# Side-chain swaps in a minibinder against cyclic pyranopterin monophosphate synthase

The site on cyclic pyranopterin monophosphate synthase poses a problem of mixed chemistry. Nonpolar helical surface lies among charged side chains, with a strand on one side and a polar loop nearby. A binder must cover the greasy part without stripping water from polar groups that it cannot pair.

Target sequence: MSKLSHFNNKGEAHMVDVGAKAITHRRAVTGGEISMHAETLALIVQGTHKKGDVLGIARVAGIMAAKQTANLVPLCHPLALTHVDLELDVNEPENKVMCRCTVETDGKTGVEMEALAATQVALLTIYDMCKAVDRGMIMGNVRLLEKEGGKTGYWSSEA

Starting minibinder, 65 residues: SGRRARQKEIERRLNNALASPEGDRLLEALPRRSQAAGGGEKEAVMREFMPRFYALAERLYRESQ

Predicted complex (target, then binder):
Amino acid sequence: MSKLSHFNNKGEAHMVDVGAKAITHRRAVTGGEISMHAETLALIVQGTHKKGDVLGIARVAGIMAAKQTANLVPLCHPLALTHVDLELDVNEPENKVMCRCTVETDGKTGVEMEALAATQVALLTIYDMCKAVDRGMIMGNVRLLEKEGGKTGYWSSEA
Amino acid sequence: SGRRARQKEIERRLNNALASPEGDRLLEALPRRSQAAGGGEKEAVMREFMPRFYALAERLYRESQ
Repeated sequence: MSKLSHFNNKGEAHMVDVGAKAITHRRAVTGGEISMHAETLALIVQGTHKKGDVLGIARVAGIMAAKQTANLVPLCHPLALTHVDLELDVNEPENKVMCRCTVETDGKTGVEMEALAATQVALLTIYDMCKAVDRGMIMGNVRLLEKEGGKTGYWSSEA
Repeated sequence: SGRRARQKEIERRLNNALASPEGDRLLEALPRRSQAAGGGEKEAVMREFMPRFYALAERLYRESQ
């Protein structure tokens, strides 16, 4: 049974101590989606690379969030990220935009929170930009898909 | 397939640009410019910056060929 890493023996929140950990290559992949009406999705597709570039702006916002995660999640350590790859794919049959984000660093902690933050903020940005025409959009299925590095090694949601 | 492939290529170039040192500088400048503009002008700031991100992406791609 795993111990909650951000709580001490008294149940108080604390930052994870990373001082003795080795610097290693760390990678995380996260995913998520935002569902909407078909007509809303059509507007997103029509606006790609134009004024109203929803996907482009969402991508910038997500990458910014990955780089600023320590400012958003108070118990996360600041990290210098070596790679952020944020993909936004249109799924017309299911009326969704799918997000997948890969984050890498050379550091003492994993980058799961950076990848999750990037995915969340990308989806949040799509919601913000389209809410005037579709308030009922659902952001969901945000999760870790894959991680590599550190003592725990490789993990995959499909394993 | 051509439309999707072109979109994926543009995405890849933008991701690379945003990961670059020049991309970092643009990303650092964006919040300061947006905060200075106030609430009513933030859309104009994004109209200013998105072309810069795309232009950087295209330039870095050409330089890498």

Every structure and binding outcome described here is predicted by computation, not measured. Each trial applies one or more swaps to the incumbent, the best design so far. Target residues are labelled as such, and all others belong to the binder.

## Trial 1: Q7I and L18E

In helix 1, Q7 has no steady contact, while L18 rests on target V60 and I63 and hydrogen-bonds through its backbone to target K67. The binder is altered by Q7I and L18E, and its predicted grip is thereby greatly loosened.

No reliable bound arrangement emerges, and the starting design stays. A carboxylate on nonpolar surface is the likely cause, although the swaps are not separated.

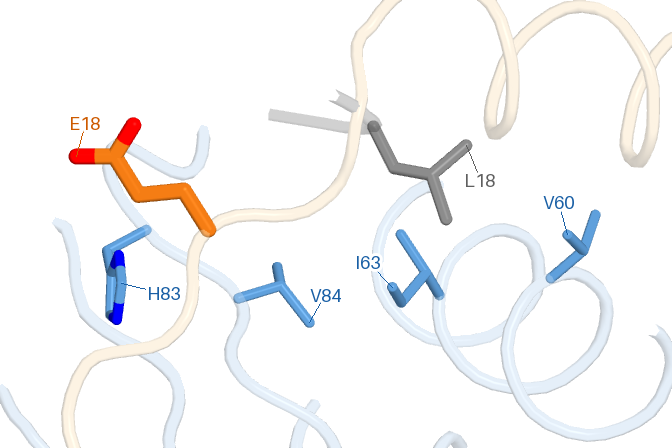
L18E, laid onto the earlier design's pose, with the old side chain gray, the new one orange and target V60, I63, H83 and V84 blue. In every panel, a dashed line is a polar contact in that particular model; the description keeps to bonds found in a majority of the models.

## Trial 2: I10Q

I10, in helix 1, makes no lasting contact. As for I10Q, this variant is predicted to bind much like the incumbent.

Q10 also stays free of the target, which may explain the tolerance. M46 gains contact with target V60, but the swap is not kept.

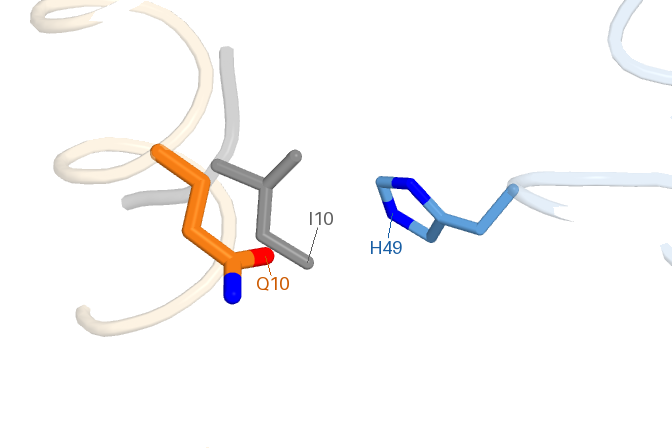
I10Q, shown with target H49.

## Trial 3: F53V

F53, in helix 3, lies against target V60. With F53V in place, the target is engaged less well in the prediction than by the incumbent.

The variant cannot be placed with confidence and is dropped. Valine is nonpolar too, but probably too short to fill the ring's space.

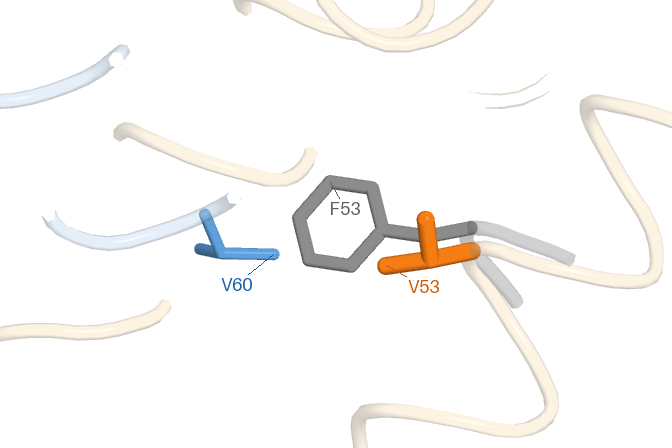
F53V, shown with target V60.

## Trial 4: Q7T and N15Y

Q7 has no steady partner. N15, also in helix 1, sits against target D85 and hydrogen-bonds to it and to the backbone of target L86. In the Q7T and N15Y variant, the modelled bond with the target is far weaker than in the incumbent.

The binding geometry is uncertain, and neither swap is kept. Tyrosine plausibly cannot reproduce the small amide's fit against the strand, though Q7T may contribute.

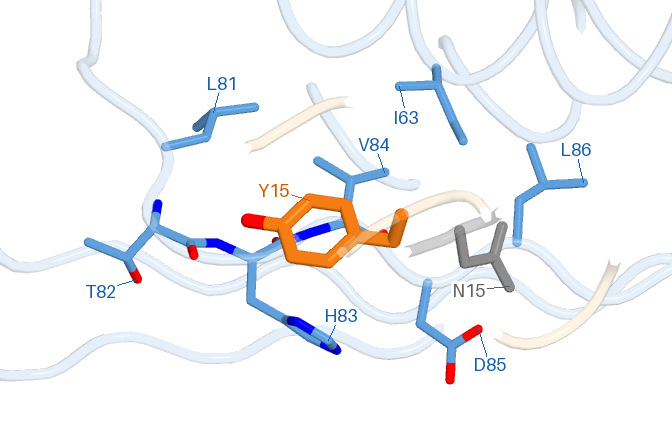
N15Y, laid onto the earlier design's pose, with target I63 and L81 through L86.

## Trial 5: A19N

A19, in helix 1, has no regular contact with the target. For A19N, the computed binding outlook is strongly positive.

N19 lies against target H83 and V84 and hydrogen-bonds to the backbone of the latter. Elsewhere, Q7 and Y54 gain contact with target H49. The amide probably satisfies a backbone group on the strand, which alanine's methyl cannot do. This variant becomes the incumbent.

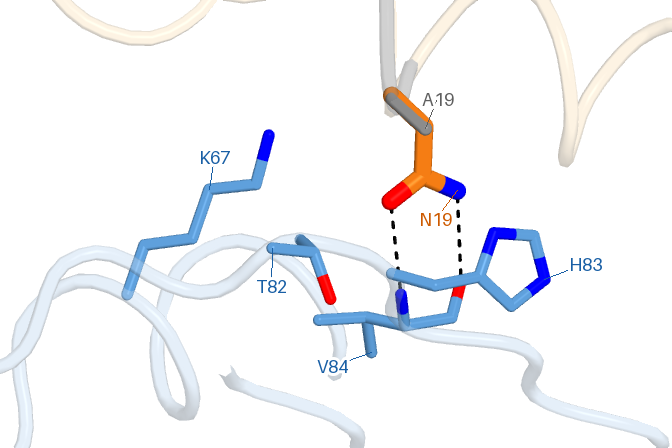
A19N, shown with target K67, T82, H83 and V84.

## Trial 6: N15D and L18Y

N15 now hydrogen-bonds to target R59 as well as target D85 and L86, and L18 touches target R59, V60 and I63. With N15D and L18Y, the binder appears in the model to bind far less tightly.

No dependable pose results, and the pair is discarded. Aspartate may be repelled by target D85, and tyrosine may crowd leucine's niche; either could suffice.

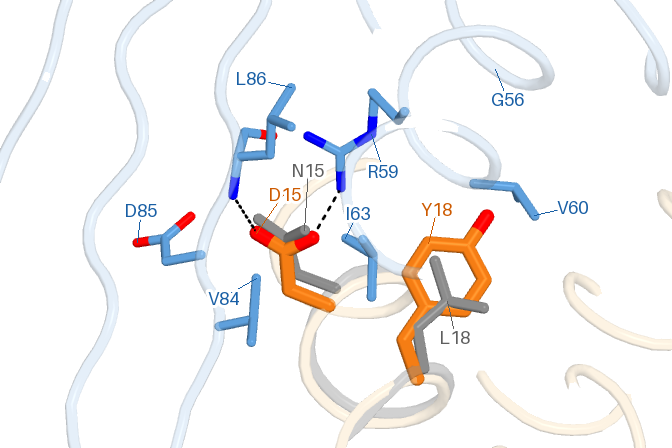
N15D and L18Y, shown with target G56, R59, V60, I63, V84, D85 and L86.

## Trial 7: N19G

N19 contacts target H83 and V84, including the latter's backbone. The binder is altered by N19G, and its computed grip is thereby much loosened.

G19 only grazes target K67. Q7 and I10 leave target H49, and N15 loses its bond to target R59. The result supports a role for the amide, and glycine may also destabilize the helix. N19 stays.

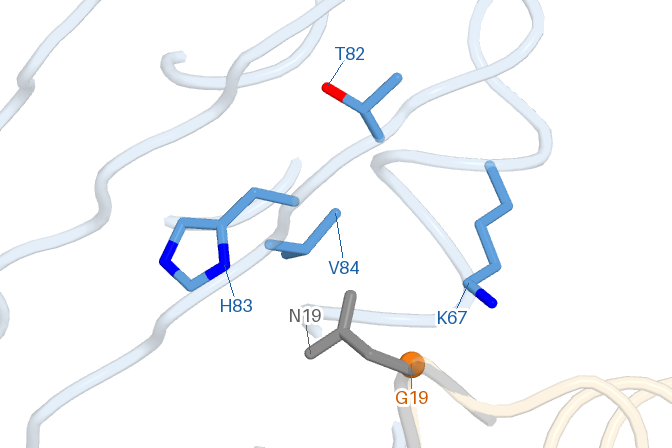
N19G, shown with target K67, T82, H83 and V84.

## Trial 8: M46G and Y54H

In helix 3, M46 covers target I57, while Y54 leans on target H49 and hydrogen-bonds to target D53. As for M46G with Y54H, the variant is predicted to bind far more loosely.

G46 scarcely reaches target I57, H54 has no steady partner, and Q7 and I10 lose target H49. Lost nonpolar cover and lost reach toward the loop may both matter. The incumbent stands.

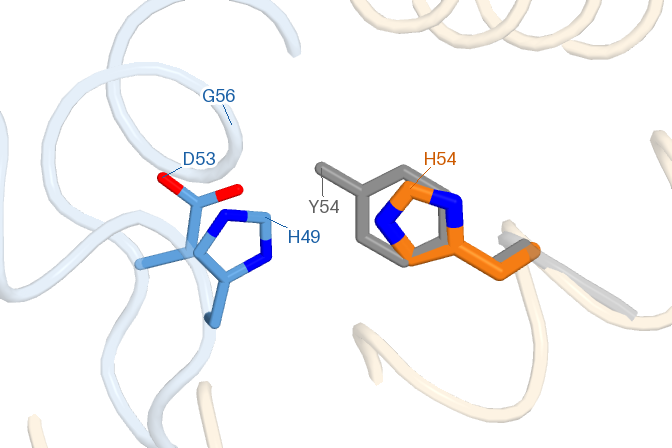
Y54H, shown with target H49, D53 and G56.

## Trial 9: L30E

L30, in helix 2, rests on target M64. With L30E in place, modelled engagement of the target is far worse than with the incumbent.

E30 still touches target M64, while L18 loses target R59. Contact alone seems insufficient: a charge held against methionine probably sheds water without compensation. L30 is retained.

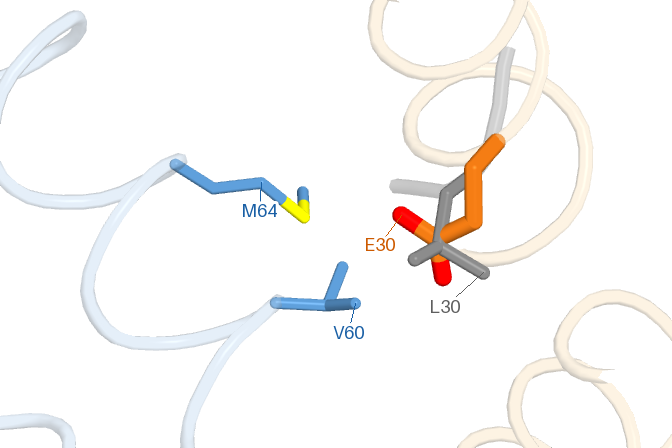
L30E, shown with target V60 and M64.

## Trial 10: K8H and N15Y

K8, in helix 1, forms a salt bridge with target D89, and N15 bonds to target R59, D85 and L86. In the K8H and N15Y variant, the predicted association is far weaker than in the incumbent.

The complex is poorly defined, and the pair is dropped. Suspicion again falls on tyrosine's bulk, but a mostly neutral histidine could also forfeit the salt bridge.

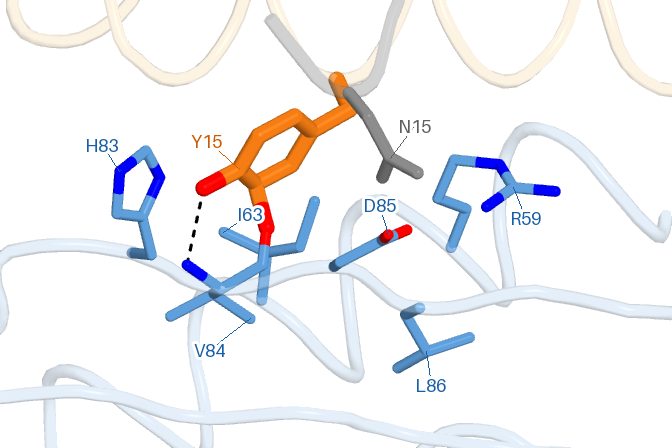
N15Y, shown with target R59, I63 and H83 through L86.

## Trial 11: Q7H and M50L

Q7 touches target H49, and M50, in helix 3, spans target G56, I57 and V60. For Q7H with M50L, the computed binding outlook is strongly negative.

H7 contacts target T48 and H49. L50 meets target D53 and G56 but loses target I57 and V60. Branched leucine may fit this surface less well than methionine, although its effect is not isolated. Neither swap is kept.

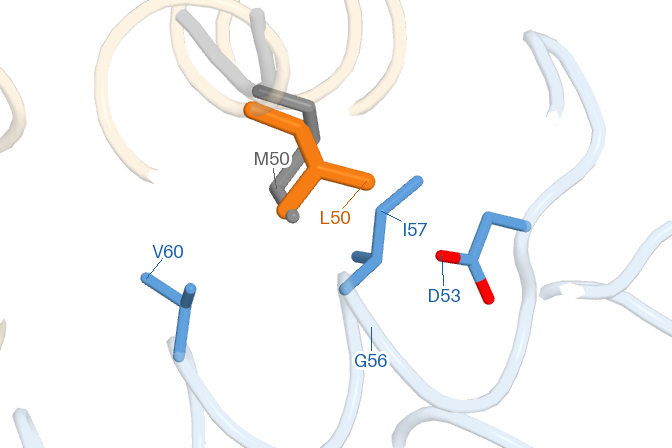
M50L, shown with target D53, G56, I57 and V60.

## Trial 12: M50T

Here M50, lying across target G56, I57 and V60, changes alone. With M50T, the binder appears in the prediction to bind far less tightly.

No trustworthy placement is found, and M50 stays. Short, polar threonine probably cannot cover the patch, and its branching suits helices poorly.

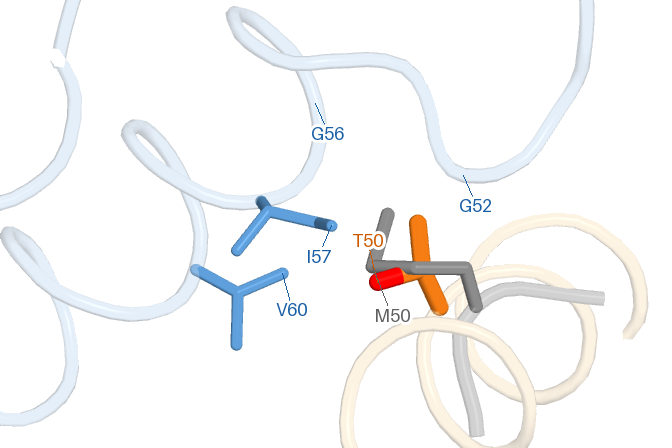
M50T, shown with target G52, G56, I57 and V60.

## Trial 13: R25A

R25, in helix 2, has no stable target contact. The binder is altered by R25A, and its predicted grip stays about as it was.

A25 is equally uninvolved, suggesting that this position lies outside the interface. The swap is not carried forward.

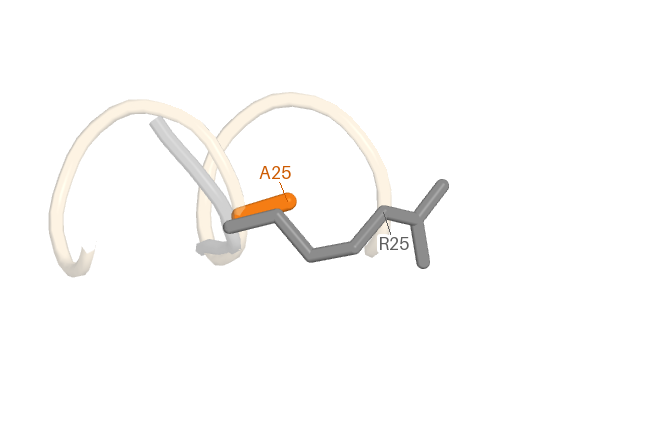
R25A, with no target residue near enough to draw.

## Trial 14: Y54S

Y54 rests on target H49 and hydrogen-bonds to target D53. As for Y54S, the variant is expected to bind more loosely.

S54 makes no steady contact, Q7 and I10 lose target H49, and N15 loses target R59. E11 gains contact with target E87 and a bond to the backbone of target L88, but nears the like charge of target D89. Serine's hydroxyl presumably falls short of the loop, so Y54 remains.

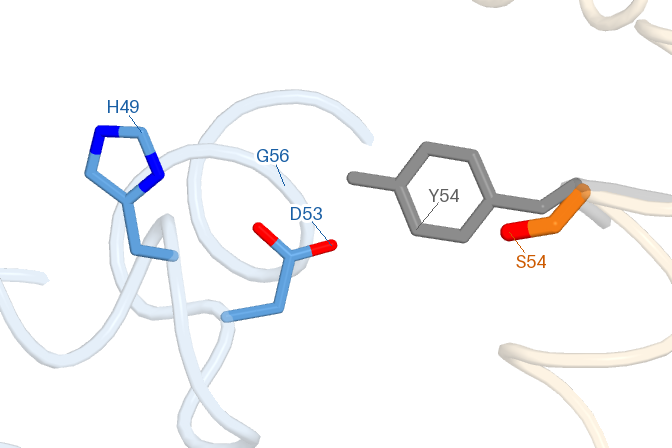
Y54S, shown with target H49, D53 and G56.

## Trial 15: E11Y and N15H

E11, in helix 1, forms a salt bridge with target R59, and N15 bonds to target R59, D85 and L86. With E11Y and N15H in place, predicted engagement is far worse than with the incumbent.

Y11 touches target R59 without pairing its charge. H15 keeps the strand bonds, but H15, L14 and L18 all lose target R59, and Q7 loses target H49. Disruption around the arginine is a plausible cause, attributable to neither swap alone. Both are dropped.

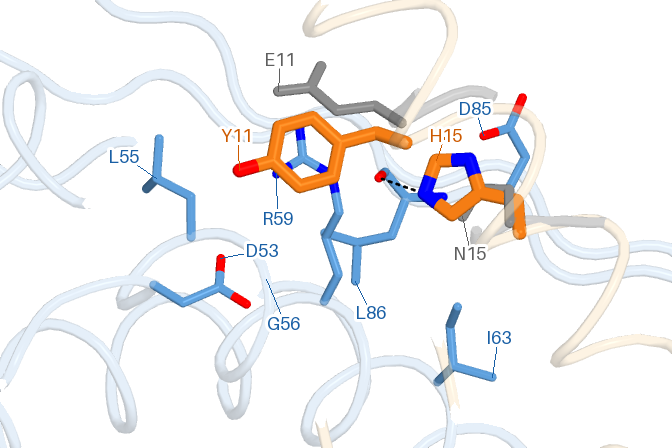
N15H and E11Y, shown with target D53, L55, G56, R59, I63, D85 and L86.

## Trial 16: E11D and P31Y

E11 pairs with target R59, and P31, in helix 2, touches target M64. In the E11D and P31Y variant, the modelled bond with the target is stronger than in the incumbent.

D11 keeps the salt bridge and adds a hydrogen bond to target H49, while Y31 lies on target M64. N15 loses its bond to target R59. The gain could reflect the new hydrogen bond, the broader ring or the removal of proline from a helix. Both swaps enter the incumbent.

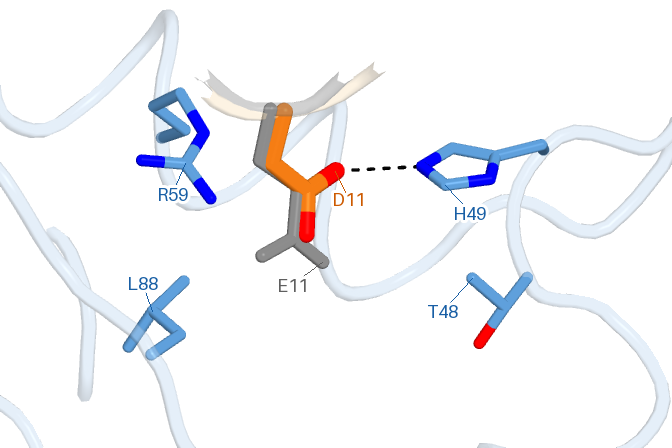
E11D, shown with target T48, H49, R59 and L88.

## Trial 17: S34L

S34, in helix 2, has no persistent contact. For S34L, the computed binding outlook is positive.

L34 merely brushes target M64, while N15 loses a bond to the backbone of target V84 and L18 loses target V60 and K67. The contacts do not explain the gain, though leucine may stabilize the helix. The swap is kept.

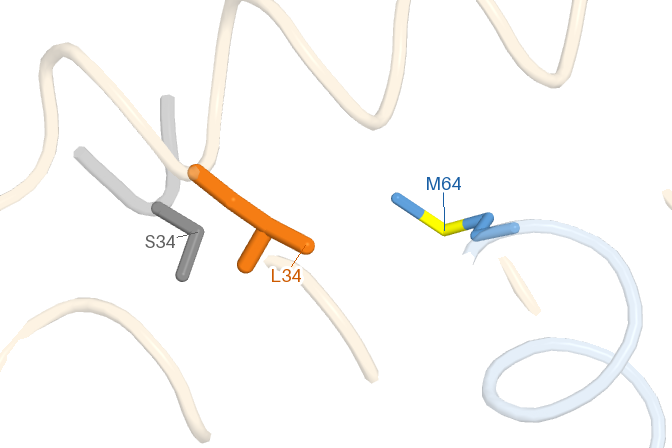
S34L, shown with target M64.

## Trial 18: M50Y

M50 still covers target G56, I57 and V60. With M50Y, the binder appears in the model to bind much less tightly.

Y50 keeps those contacts, adds target K51 and G52, and hydrogen-bonds to target D53. However, D11 and Y54 lose target H49, and L18 loses target R59. The larger ring may gain its contacts by displacing the surrounding interface. The incumbent stands.

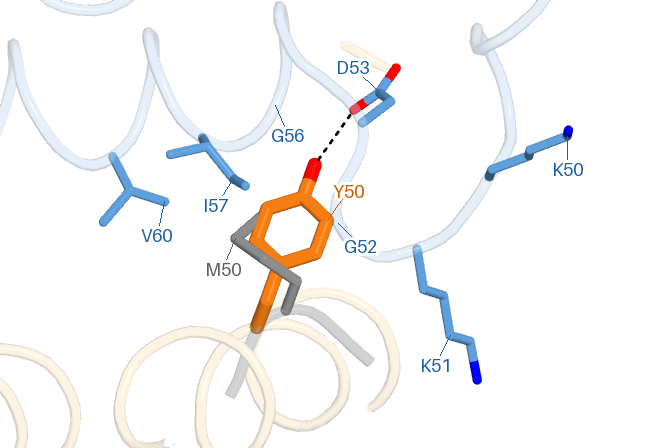
M50Y, shown with target K50 through D53, G56, I57 and V60.

## The final design

The best design carries A19N, E11D, P31Y and S34L, and is predicted to bind far better than the start.

Final sequence: SGRRARQKEIDRRLNNALNSPEGDRLLEALYRRLQAAGGGEKEAVMREFMPRFYALAERLYRESQ

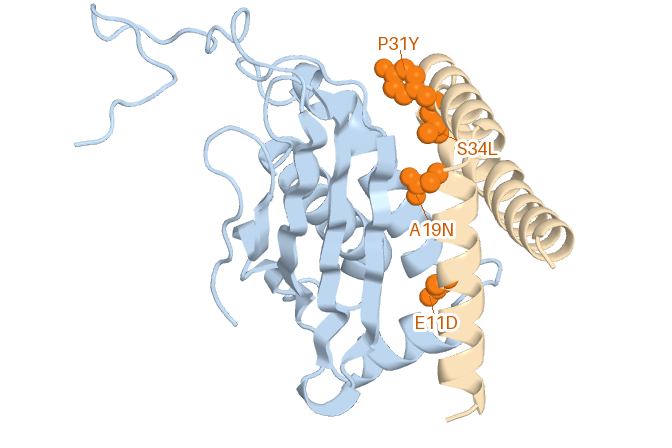
The final complex, with the target pale blue, the binder pale orange and side chains that differ from the start as orange spheres.

## What this target wants from a binder

Along the target strand, the predictions favor small amides. N19, bonded to the backbone of target V84, has the clearest support. N15 bonds to target D85 and L86, although its replacements all come with a second swap. Nearby, the favored designs pair an acid at position 11 with target R59 and use the long reach of Y54 to meet target H49 and D53.

Over the helical surface, they favor nonpolar side chains of matching shape: L18 at target I63, L30 at target M64, F53 at target V60, and slender, flexible M50 across target G56, I57 and V60. M46 and Y31 extend this cover, though neither is tested alone, and leucine is preferred to serine at position 34.

The predictions argue against placing charge on the nonpolar patch, shortening residues 19, 53 or 54, and putting branched or aromatic side chains at position 50. An added contact seems worth little if it unsettles the rest of the interface.